How can a small helical protein grip a surface where hydrophobic side chains lie among charged ones, many of them acidic? This site on an acyl-CoA transferase from Pseudomonadota spreads that mixture over strands and loops, and a binder must cover it without leaving buried charges unpartnered.

Target sequence: MTTPRETILAALHARLSALPATALRGEVLPERVPAEGLLILRDGEPGEPEVTLSPLRYHYQHRAEIEAVVQGADRDAAFDTLTASIGAALSADRTLGGLCDWVKAEAPRPVDLPIDGAASLKAAVIPVVLHYSTSAVDVPT

Starting minibinder, 82 residues: SGRNERTLRRMQRQIDEIRENDPVARRHARALRQFLAEVRRIFRILAERRDELSNAERMALGKAAKETQFIFRLVLYLFRKR

Predicted structure:
Amino acid sequence: MTTPRETILAALHARLSALPATALRGEVLPERVPAEGLLILRDGEPGEPEVTLSPLRYHYQHRAEIEAVVQGADRDAAFDTLTASIGAALSADRTLGGLCDWVKAEAPRPVDLPIDGAASLKAAVIPVVLHYSTSAVDVPT
Amino acid sequence: SGRNERTLRRMQRQIDEIRENDPVARRHARALRQFLAEVRRIFRILAERRDELSNAERMALGKAAKETQFIFRLVLYLFRKR
């Protein structure tokens, strides 16, 4: 039996994989940043649930993260396009096909690279909050 | 934890593989060592002083450690690409 947590994360990964950028899950950076950009989904943690009764439900605000990387001379424009595409994809179906209550991406947090040659990259972390409920407590990871 | 120790060991191995035969390699290795030290420090705080921290402080430290690991991987990538 696949847990709700895994089902929802797999669906999020699938939606990111439909975008032009390369979308990985839990992987290390590949040898090259693809010309169309790179997204790496980090599963994150469900956190502590809020409990409701009648019926008994456990409600999670599960914080995942997308690591986004672009490279090249036009990286500012490429990054803007990439983040806009993520936002559009999630806004088009905030329930990930009915699997969660709703999903929300938060503003990108830029990564500062204090090293020579870093100007060739633009990278950020994009928090994604997944709202879902379960009938049983999700095991923390 | 075991996961945190494996992470630190992996990062150390990646640094140890860098041949510091030129100034660029030495600068990258120095930066990577600083990031590893920061992640190690955060993991130690979270392991040893958890009860002294608010939930917000624990979350902020966890976020800082994850972001430092991301920076580490990017710096290593830039070194290997050159």
């Amino acid at each position: 039996m696949t847990t709700p947590r895994e089902t929802i994360l797999a669906a999020l990964h699938a939606r990111l994989s439909a975008l032009p950028a390369t979308a990985l899950r839990g992987e290390v950076l590949p040898e090259r940043v693809p010309a169309e950009g790179l997204l790496i989904l980090r599963d994150g943690e469900p956190g502590e649930p809020e409990v409701t009764l009648s019926p008994l439900r456990y409600h999670y605000q599960h914080r995942a993260e997308i690591e986004a990387v672009v490279q090249g001379a036009d990286r500012d424009a490429a990054f803007d396009t990439l983040t806009a595409s993520i936002g559009a994809a999630l806004s088009a179906d905030r329930t990930l096909g009915g699997l969660c209550d709703w999903v929300k991406a938060e503003a990108p947090r830029p990564v500062d690279l204090p090293i020579d040659g870093a100007a060739s990259l633009k990278a950020a972390v994009i928090p994604v909050v997944l709202h879902y409920s379960t009938s049983a407590v999700d095991v923390p990871t | 934890s075991g996961r945190n120790e494996r992470t630190l060991r992996r990062m150390q191995r990646q640094i140890d593989e860098i041949r510091e035969n030129d100034p660029v390699a030495r600068r990258h290795a120095r930066a990577l060592r600083q990031f590893l030290a920061e992640v190690r420090r955060i993991f130690r705080i979270l392991a040893e002083r958890r009860d002294e921290l608010s939930n917000a402080e624990r979350m902020a430290l966890g976020k800082a450690a994850k972001e430092t690991q991301f920076i580490f991987r990017l710096v290593l990538y830039l070194f290997r690409k050159r």

All structures and binding outcomes here are computed predictions, and none comes from an experiment. Each mutant is made from, and compared with, the best design so far, called the template.

## I71R and L74F

What do I71R and L74F do in the binder's third helix? Predicted affinity falls sharply. In the template, I71 rests on target V111, and L74 sits among target L29, V69 and L113. The mutant has no reliable modelled pose. A phenylalanine may be too bulky at 74, but its effect cannot be separated from the arginine's.

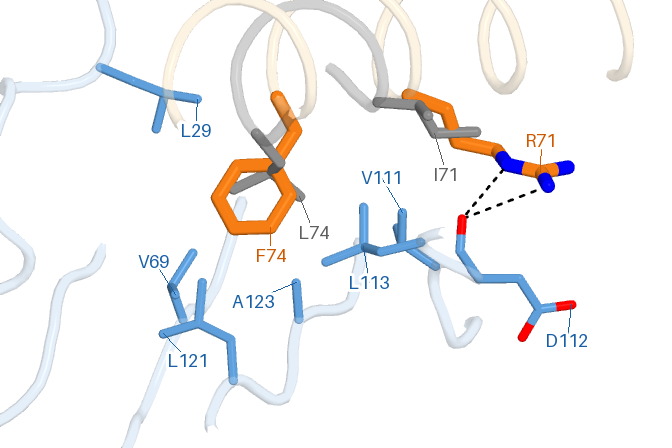
Binder I71R and L74F near target L29, V69, V111 and L113, with old side chains gray, new ones orange and target residues blue. Here and below, any dashes link polar atoms that lie close in one sampled model; a bond that most other predictions lack is treated as absent in the text.

## A31G

How does A31G, in the second helix, fare? It is predicted to impair binding. Binder A31 only grazes target I115, and the glycine mutant cannot be placed with confidence. So slight a contact explains little, though glycine's flexibility may loosen the helix.

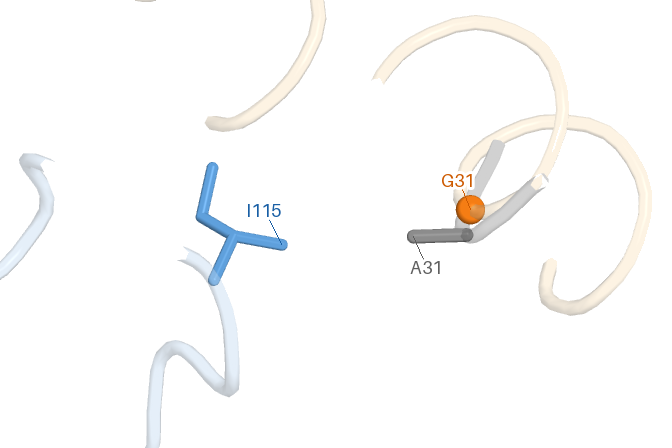
Binder A31G beside target I115.

## Y77N

What follows from Y77N in the third helix? Predicted affinity decreases greatly. Binder Y77 lies against target E31, R32, V33 and L121, and hydrogen-bonds to target Q71 and the V33 backbone. With asparagine, no dependable pose emerges. It probably lacks both the ring's surface and the reach to those polar partners.

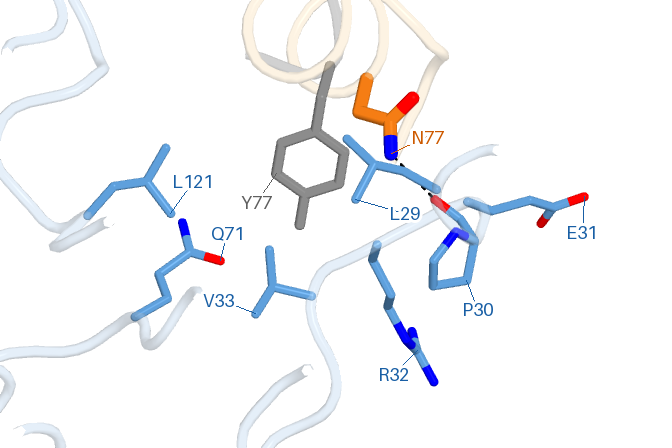
Binder Y77N among target E31, R32, V33, Q71 and L121.

## R27K

Does R27K, in the second helix, make a difference? Predicted affinity is about the same. Lysine keeps the salt bridge that arginine makes with target D116, so either positive side chain appears to serve. The template retains R27.

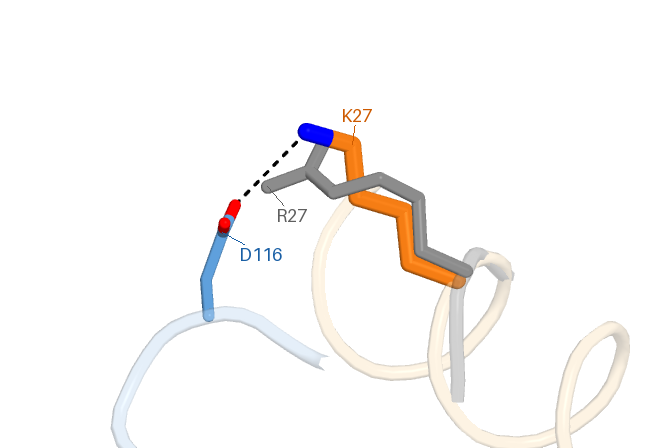
Binder R27K beside target D116.

## F70I and L78F

What happens when the third helix takes F70I and L78F? The pair is predicted to destabilize the complex severely. Binder F70 spans target E67, V69, V111, A123 and V125, while L78 meets target I115, A118 and L121. The mutant's placement is uncertain. Lost coverage at 70 or crowding at 78 could be responsible.

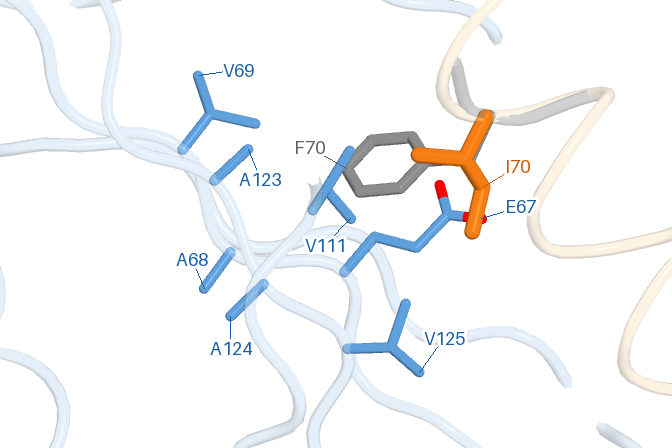
Binder F70I, laid onto the template's pose, near target E67, V69, V111, A123 and V125.

## S1N and Y77S

How do S1N, at the binder's tip, and Y77S fare together? Predicted affinity falls steeply, and no convincing pose remains. S1 has no steady target contact, so suspicion rests on Y77S. Like asparagine, serine can form hydrogen bonds but is probably too small to stand in for tyrosine.

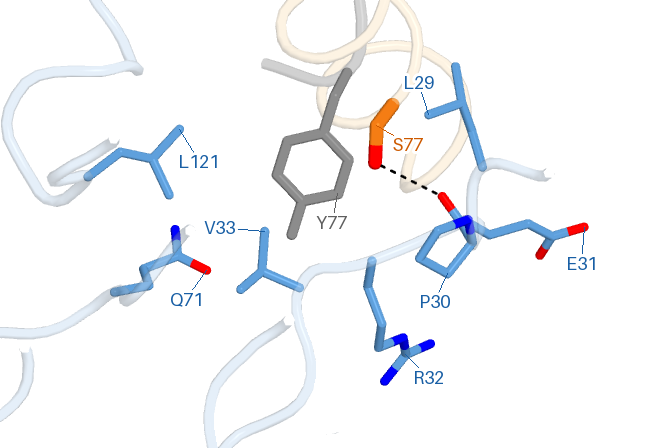
Binder Y77S among target E31, R32, V33, Q71 and L121.

## K66R and I71K

What comes of K66R and I71K in the third helix? Predicted affinity rises greatly, and this mutant becomes the template. Binder K66 only brushes target E65, whereas R66 lies against it and forms salt bridges with both E65 and target E45. K71 keeps isoleucine's contact with target V111 and adds L113, which binder V75 now also reaches.

Arginine's broad charged group plausibly suits the paired acids, while lysine's methylene chain can supply nonpolar packing. Neither replacement is tested alone, so the credit belongs to the pair.

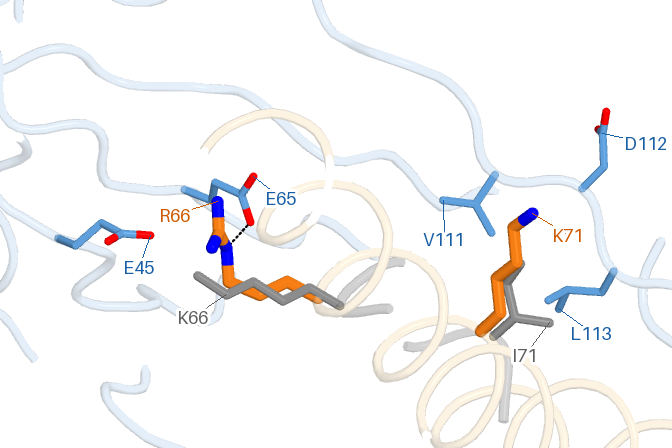
Binder K66R and I71K with target E45, E65, V111 and L113.

## F70R and V75F

How does this template respond to F70R and V75F? They are predicted to impair binding severely. R70 forms salt bridges with target E65 and E67 but gives up the ring's contacts with target V69, V111, A123 and A124. F75 touches target L113 and I115, as valine does. Among other shifts, binder R66 loses its bridge to E65 and binder F35 leaves target P114. The new ion pairs apparently cannot repay these losses.

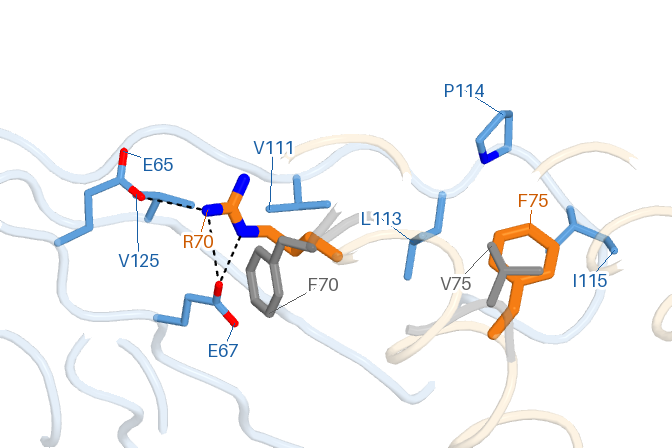
Binder F70R and V75F with target E65, E67, L113 and I115.

## F70V and K71I

What if F70V accompanies K71I, which restores the starting residue at 71? Predicted affinity decreases sharply. The template's F70 covers the target strands and its K71 touches target V111 and L113, but the mutant has no trustworthy pose. Since the starting design docks with I71, the small valine is the likelier cause.

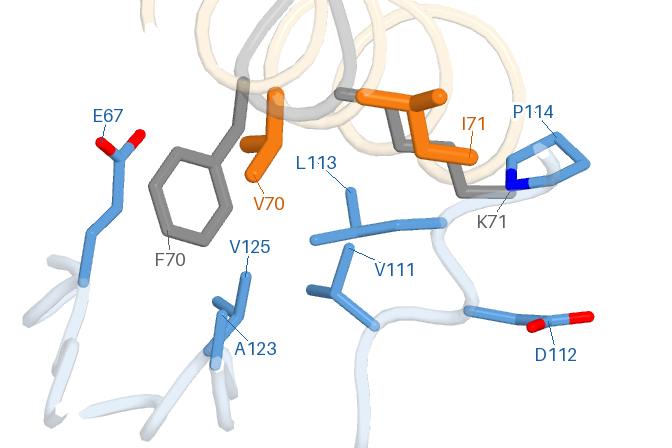
Binder F70V and K71I near target E67, V111, L113 and V125.

## N55E

What does N55E do near the start of the third helix? Predicted affinity hardly moves, and N55 stays. Neither side chain holds a steady target contact in this comparison, so the added charge seems to have little to act on.

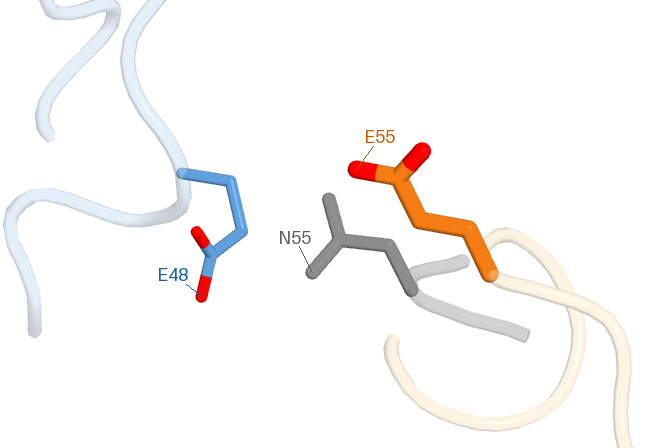
Binder N55E near target E48.

## R3Y

Does R3Y, in the first helix, matter? It leaves predicted affinity essentially unchanged and is not kept. Binder R3 hydrogen-bonds to the backbone of target T141, while tyrosine finds no lasting partner. That bond to the end of the target chain probably contributes little.

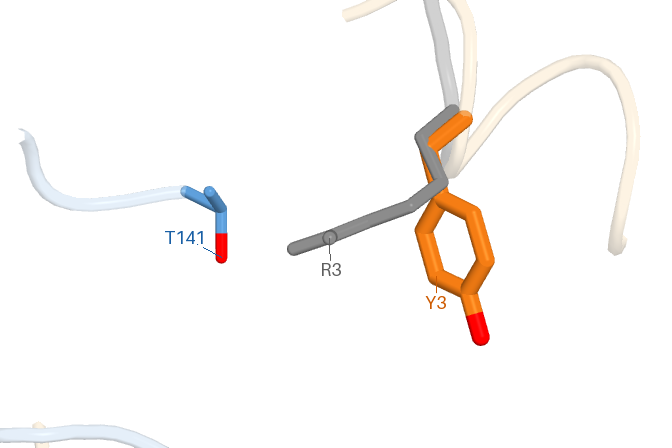
Binder R3Y near target T141.

## R3N and F70I

What results from combining R3N with F70I? Predicted affinity falls far below the template's. N3 loses the bond to target T141, and I70 retains only target E67 and V111 from the ring's broad footprint. Binder V75 also leaves target L113, and binder L78 leaves target I115. Because R3Y sheds the same bond harmlessly, F70I probably accounts for the drop.

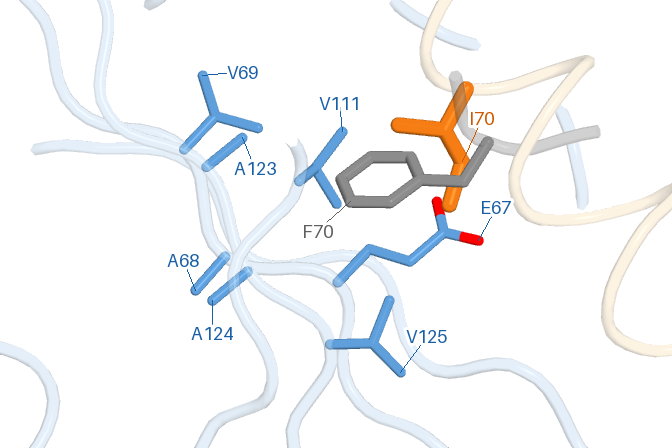
Binder F70I against target E67, V69, V111, A123 and V125.

## E67R and L74Y

How do the binder replacements E67R and L74Y perform? They are predicted to destabilize the complex greatly, leaving no reliable pose. In the template, binder E67 pairs with target R109, and L74 nestles among target L29, V69 and L113. Charge reversal could create repulsion, and tyrosine, like phenylalanine earlier, may overfill the leucine's space. Neither effect is isolated.

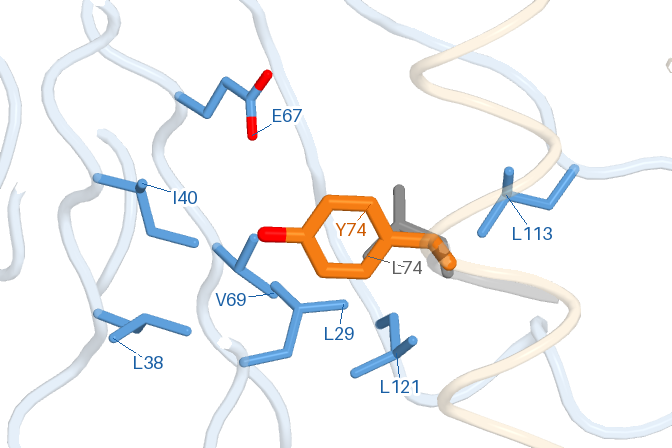
Binder L74Y among target L29, V69, L113 and L121.

## K81Q

What is the effect of K81Q at the end of the third helix? It is predicted to improve binding and joins the template. Both side chains hydrogen-bond to target Q71, and binder Y77 now also packs against that residue. A neutral amide may let this corner settle more closely, though the contacts offer only a partial explanation.

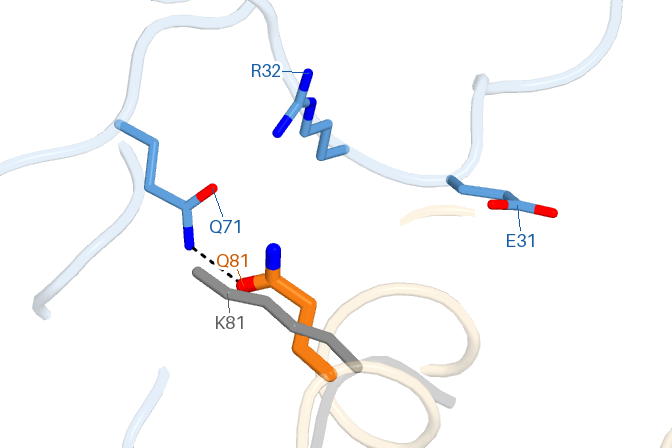
Binder K81Q with target E31, R32 and Q71.

## R66E and F70V

Where do R66E and F70V lead? Predicted affinity decreases steeply. E66 puts a negative charge beside target E65, where arginine makes a salt bridge. V70 touches target E67 and V111 but misses V69, A123 and V125. Repulsion and reduced packing probably both contribute, and a new bridge from binder R10 to target E27 does not compensate.

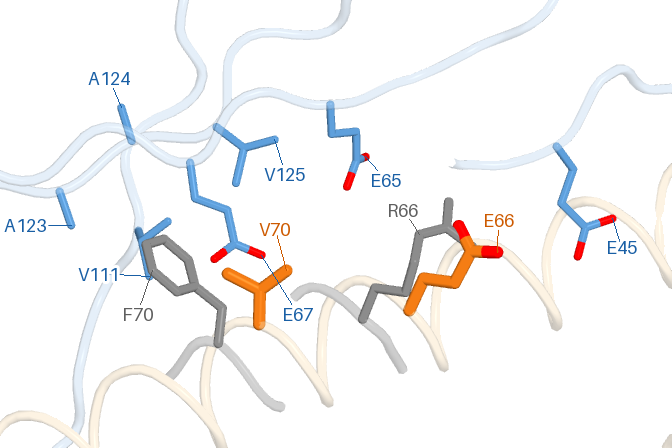
Binder R66E and F70V with target E45, E65, E67 and V111.

## F70K and R73L

What about F70K with R73L, one helical turn away? This mutant is predicted to impair binding greatly and cannot be positioned with confidence. It removes the F70 ring along with an arginine that touches target L29 and pairs with target E67, albeit near target R42. Lysine presumably cannot reproduce the ring's flat surface, although R73L may share the blame.

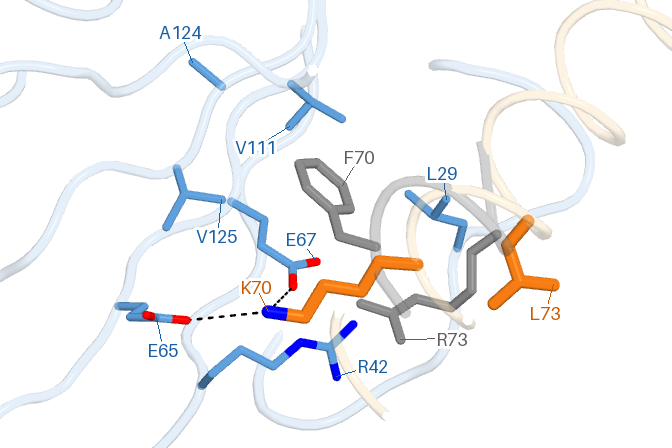
Binder F70K and R73L near target L29, R42, E67 and V111.

## K71A and R73E

How does the complex take K71A and R73E? Predicted affinity holds roughly steady, and the template stands. A71 barely reaches lysine's partners, target V111 and L113. E73 still touches target L29 but trades a salt bridge with target E67 for a like-charge encounter. Meanwhile, binder R66 switches its bridge from target E65 to target E67. That switch, and the removal of R73's charge from beside target R42, may offset the losses, though new like-charge pairs appear elsewhere too.

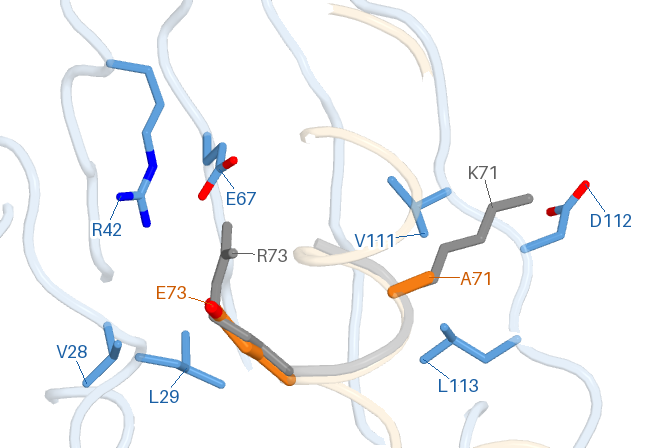
Binder K71A and R73E with target L29, R42, E67, V111 and L113.

## F70I and L78M

What does F70I give when paired with L78M? Predicted affinity falls a long way. M78 keeps leucine's contacts with target I115, A118 and L121 and adds G117. I70, however, loses target V69 and A123, and binder Y77 no longer packs against target Q71. The missing ring is again the likelier cause.

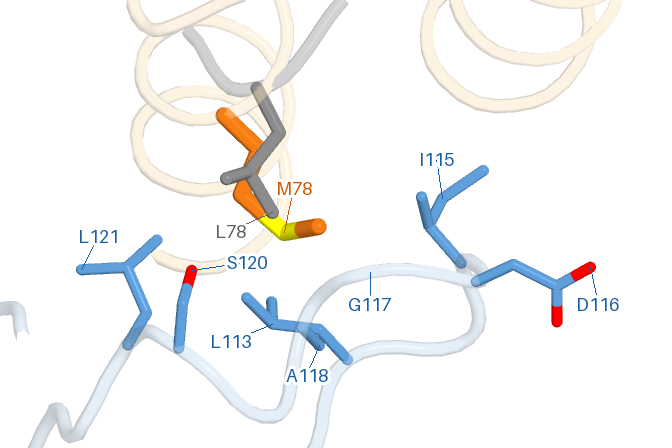
Binder L78M beside target I115, G117, A118 and L121.

## F43H and K63A

What do F43H in the second helix and K63A in the third bring? They are predicted to stabilize the complex, and both are carried forward. Neither residue at 43 steadily contacts the target. K63 lies against the like-charged target R109, whereas A63 only skims target E45 and E65.

Nearby, binder N55 now packs against target E48 and hydrogen-bonds to its backbone, and binder R58 forms a salt bridge with it. Relief of repulsion may let this end of the helix approach, but a contribution from F43H cannot be excluded.

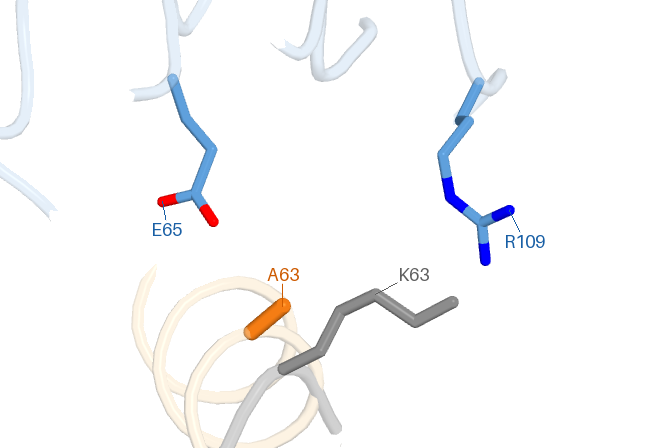
Binder K63A near target E65 and R109.

## What this target wants

The best design overall carries F43H, K63A, K66R, I71K and K81Q. Its modelled interface is confident, and its predicted affinity is far above that of the start.

Final sequence: SGRNERTLRRMQRQIDEIRENDPVARRHARALRQFLAEVRRIHRILAERRDELSNAERMALGAAARETQFKFRLVLYLFRQR

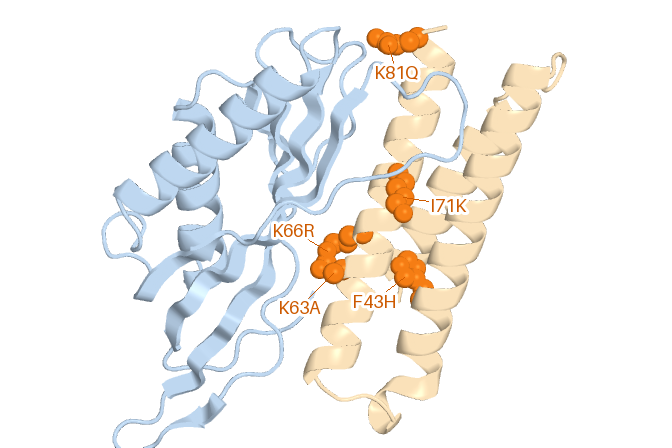
The final complex, with the target pale blue, the binder pale orange and side chains that differ from the start as orange spheres.

The predictions favor a third helix with an aromatic and aliphatic core. Binder F70 covers the patch around target V69, V111, A123 and V125, and every mutant lacking it fares far worse, although each has a second replacement. Y77 supplies both a ring and hydrogen bonds near target V33 and Q71. Binder L74, V75 and L78 complete the nonpolar face.

Around that core, the predictions favor arginine at 66 facing target E45 and E65, introduced together with lysine at 71, and glutamine at 81. They also support, less directly, an acid at binder 67 and a small neutral residue at 63, both near target R109. Binder positions 3, 27 and 55 tolerate the single replacements tried, and 71 and 73 tolerate one joint change.

The predictions argue against branched or basic side chains at 70, small polar ones at 77 and glycine at 31. Aromatics at 74 and charge reversals at 66 or 67 also look unfavorable, though they appear only in double mutants.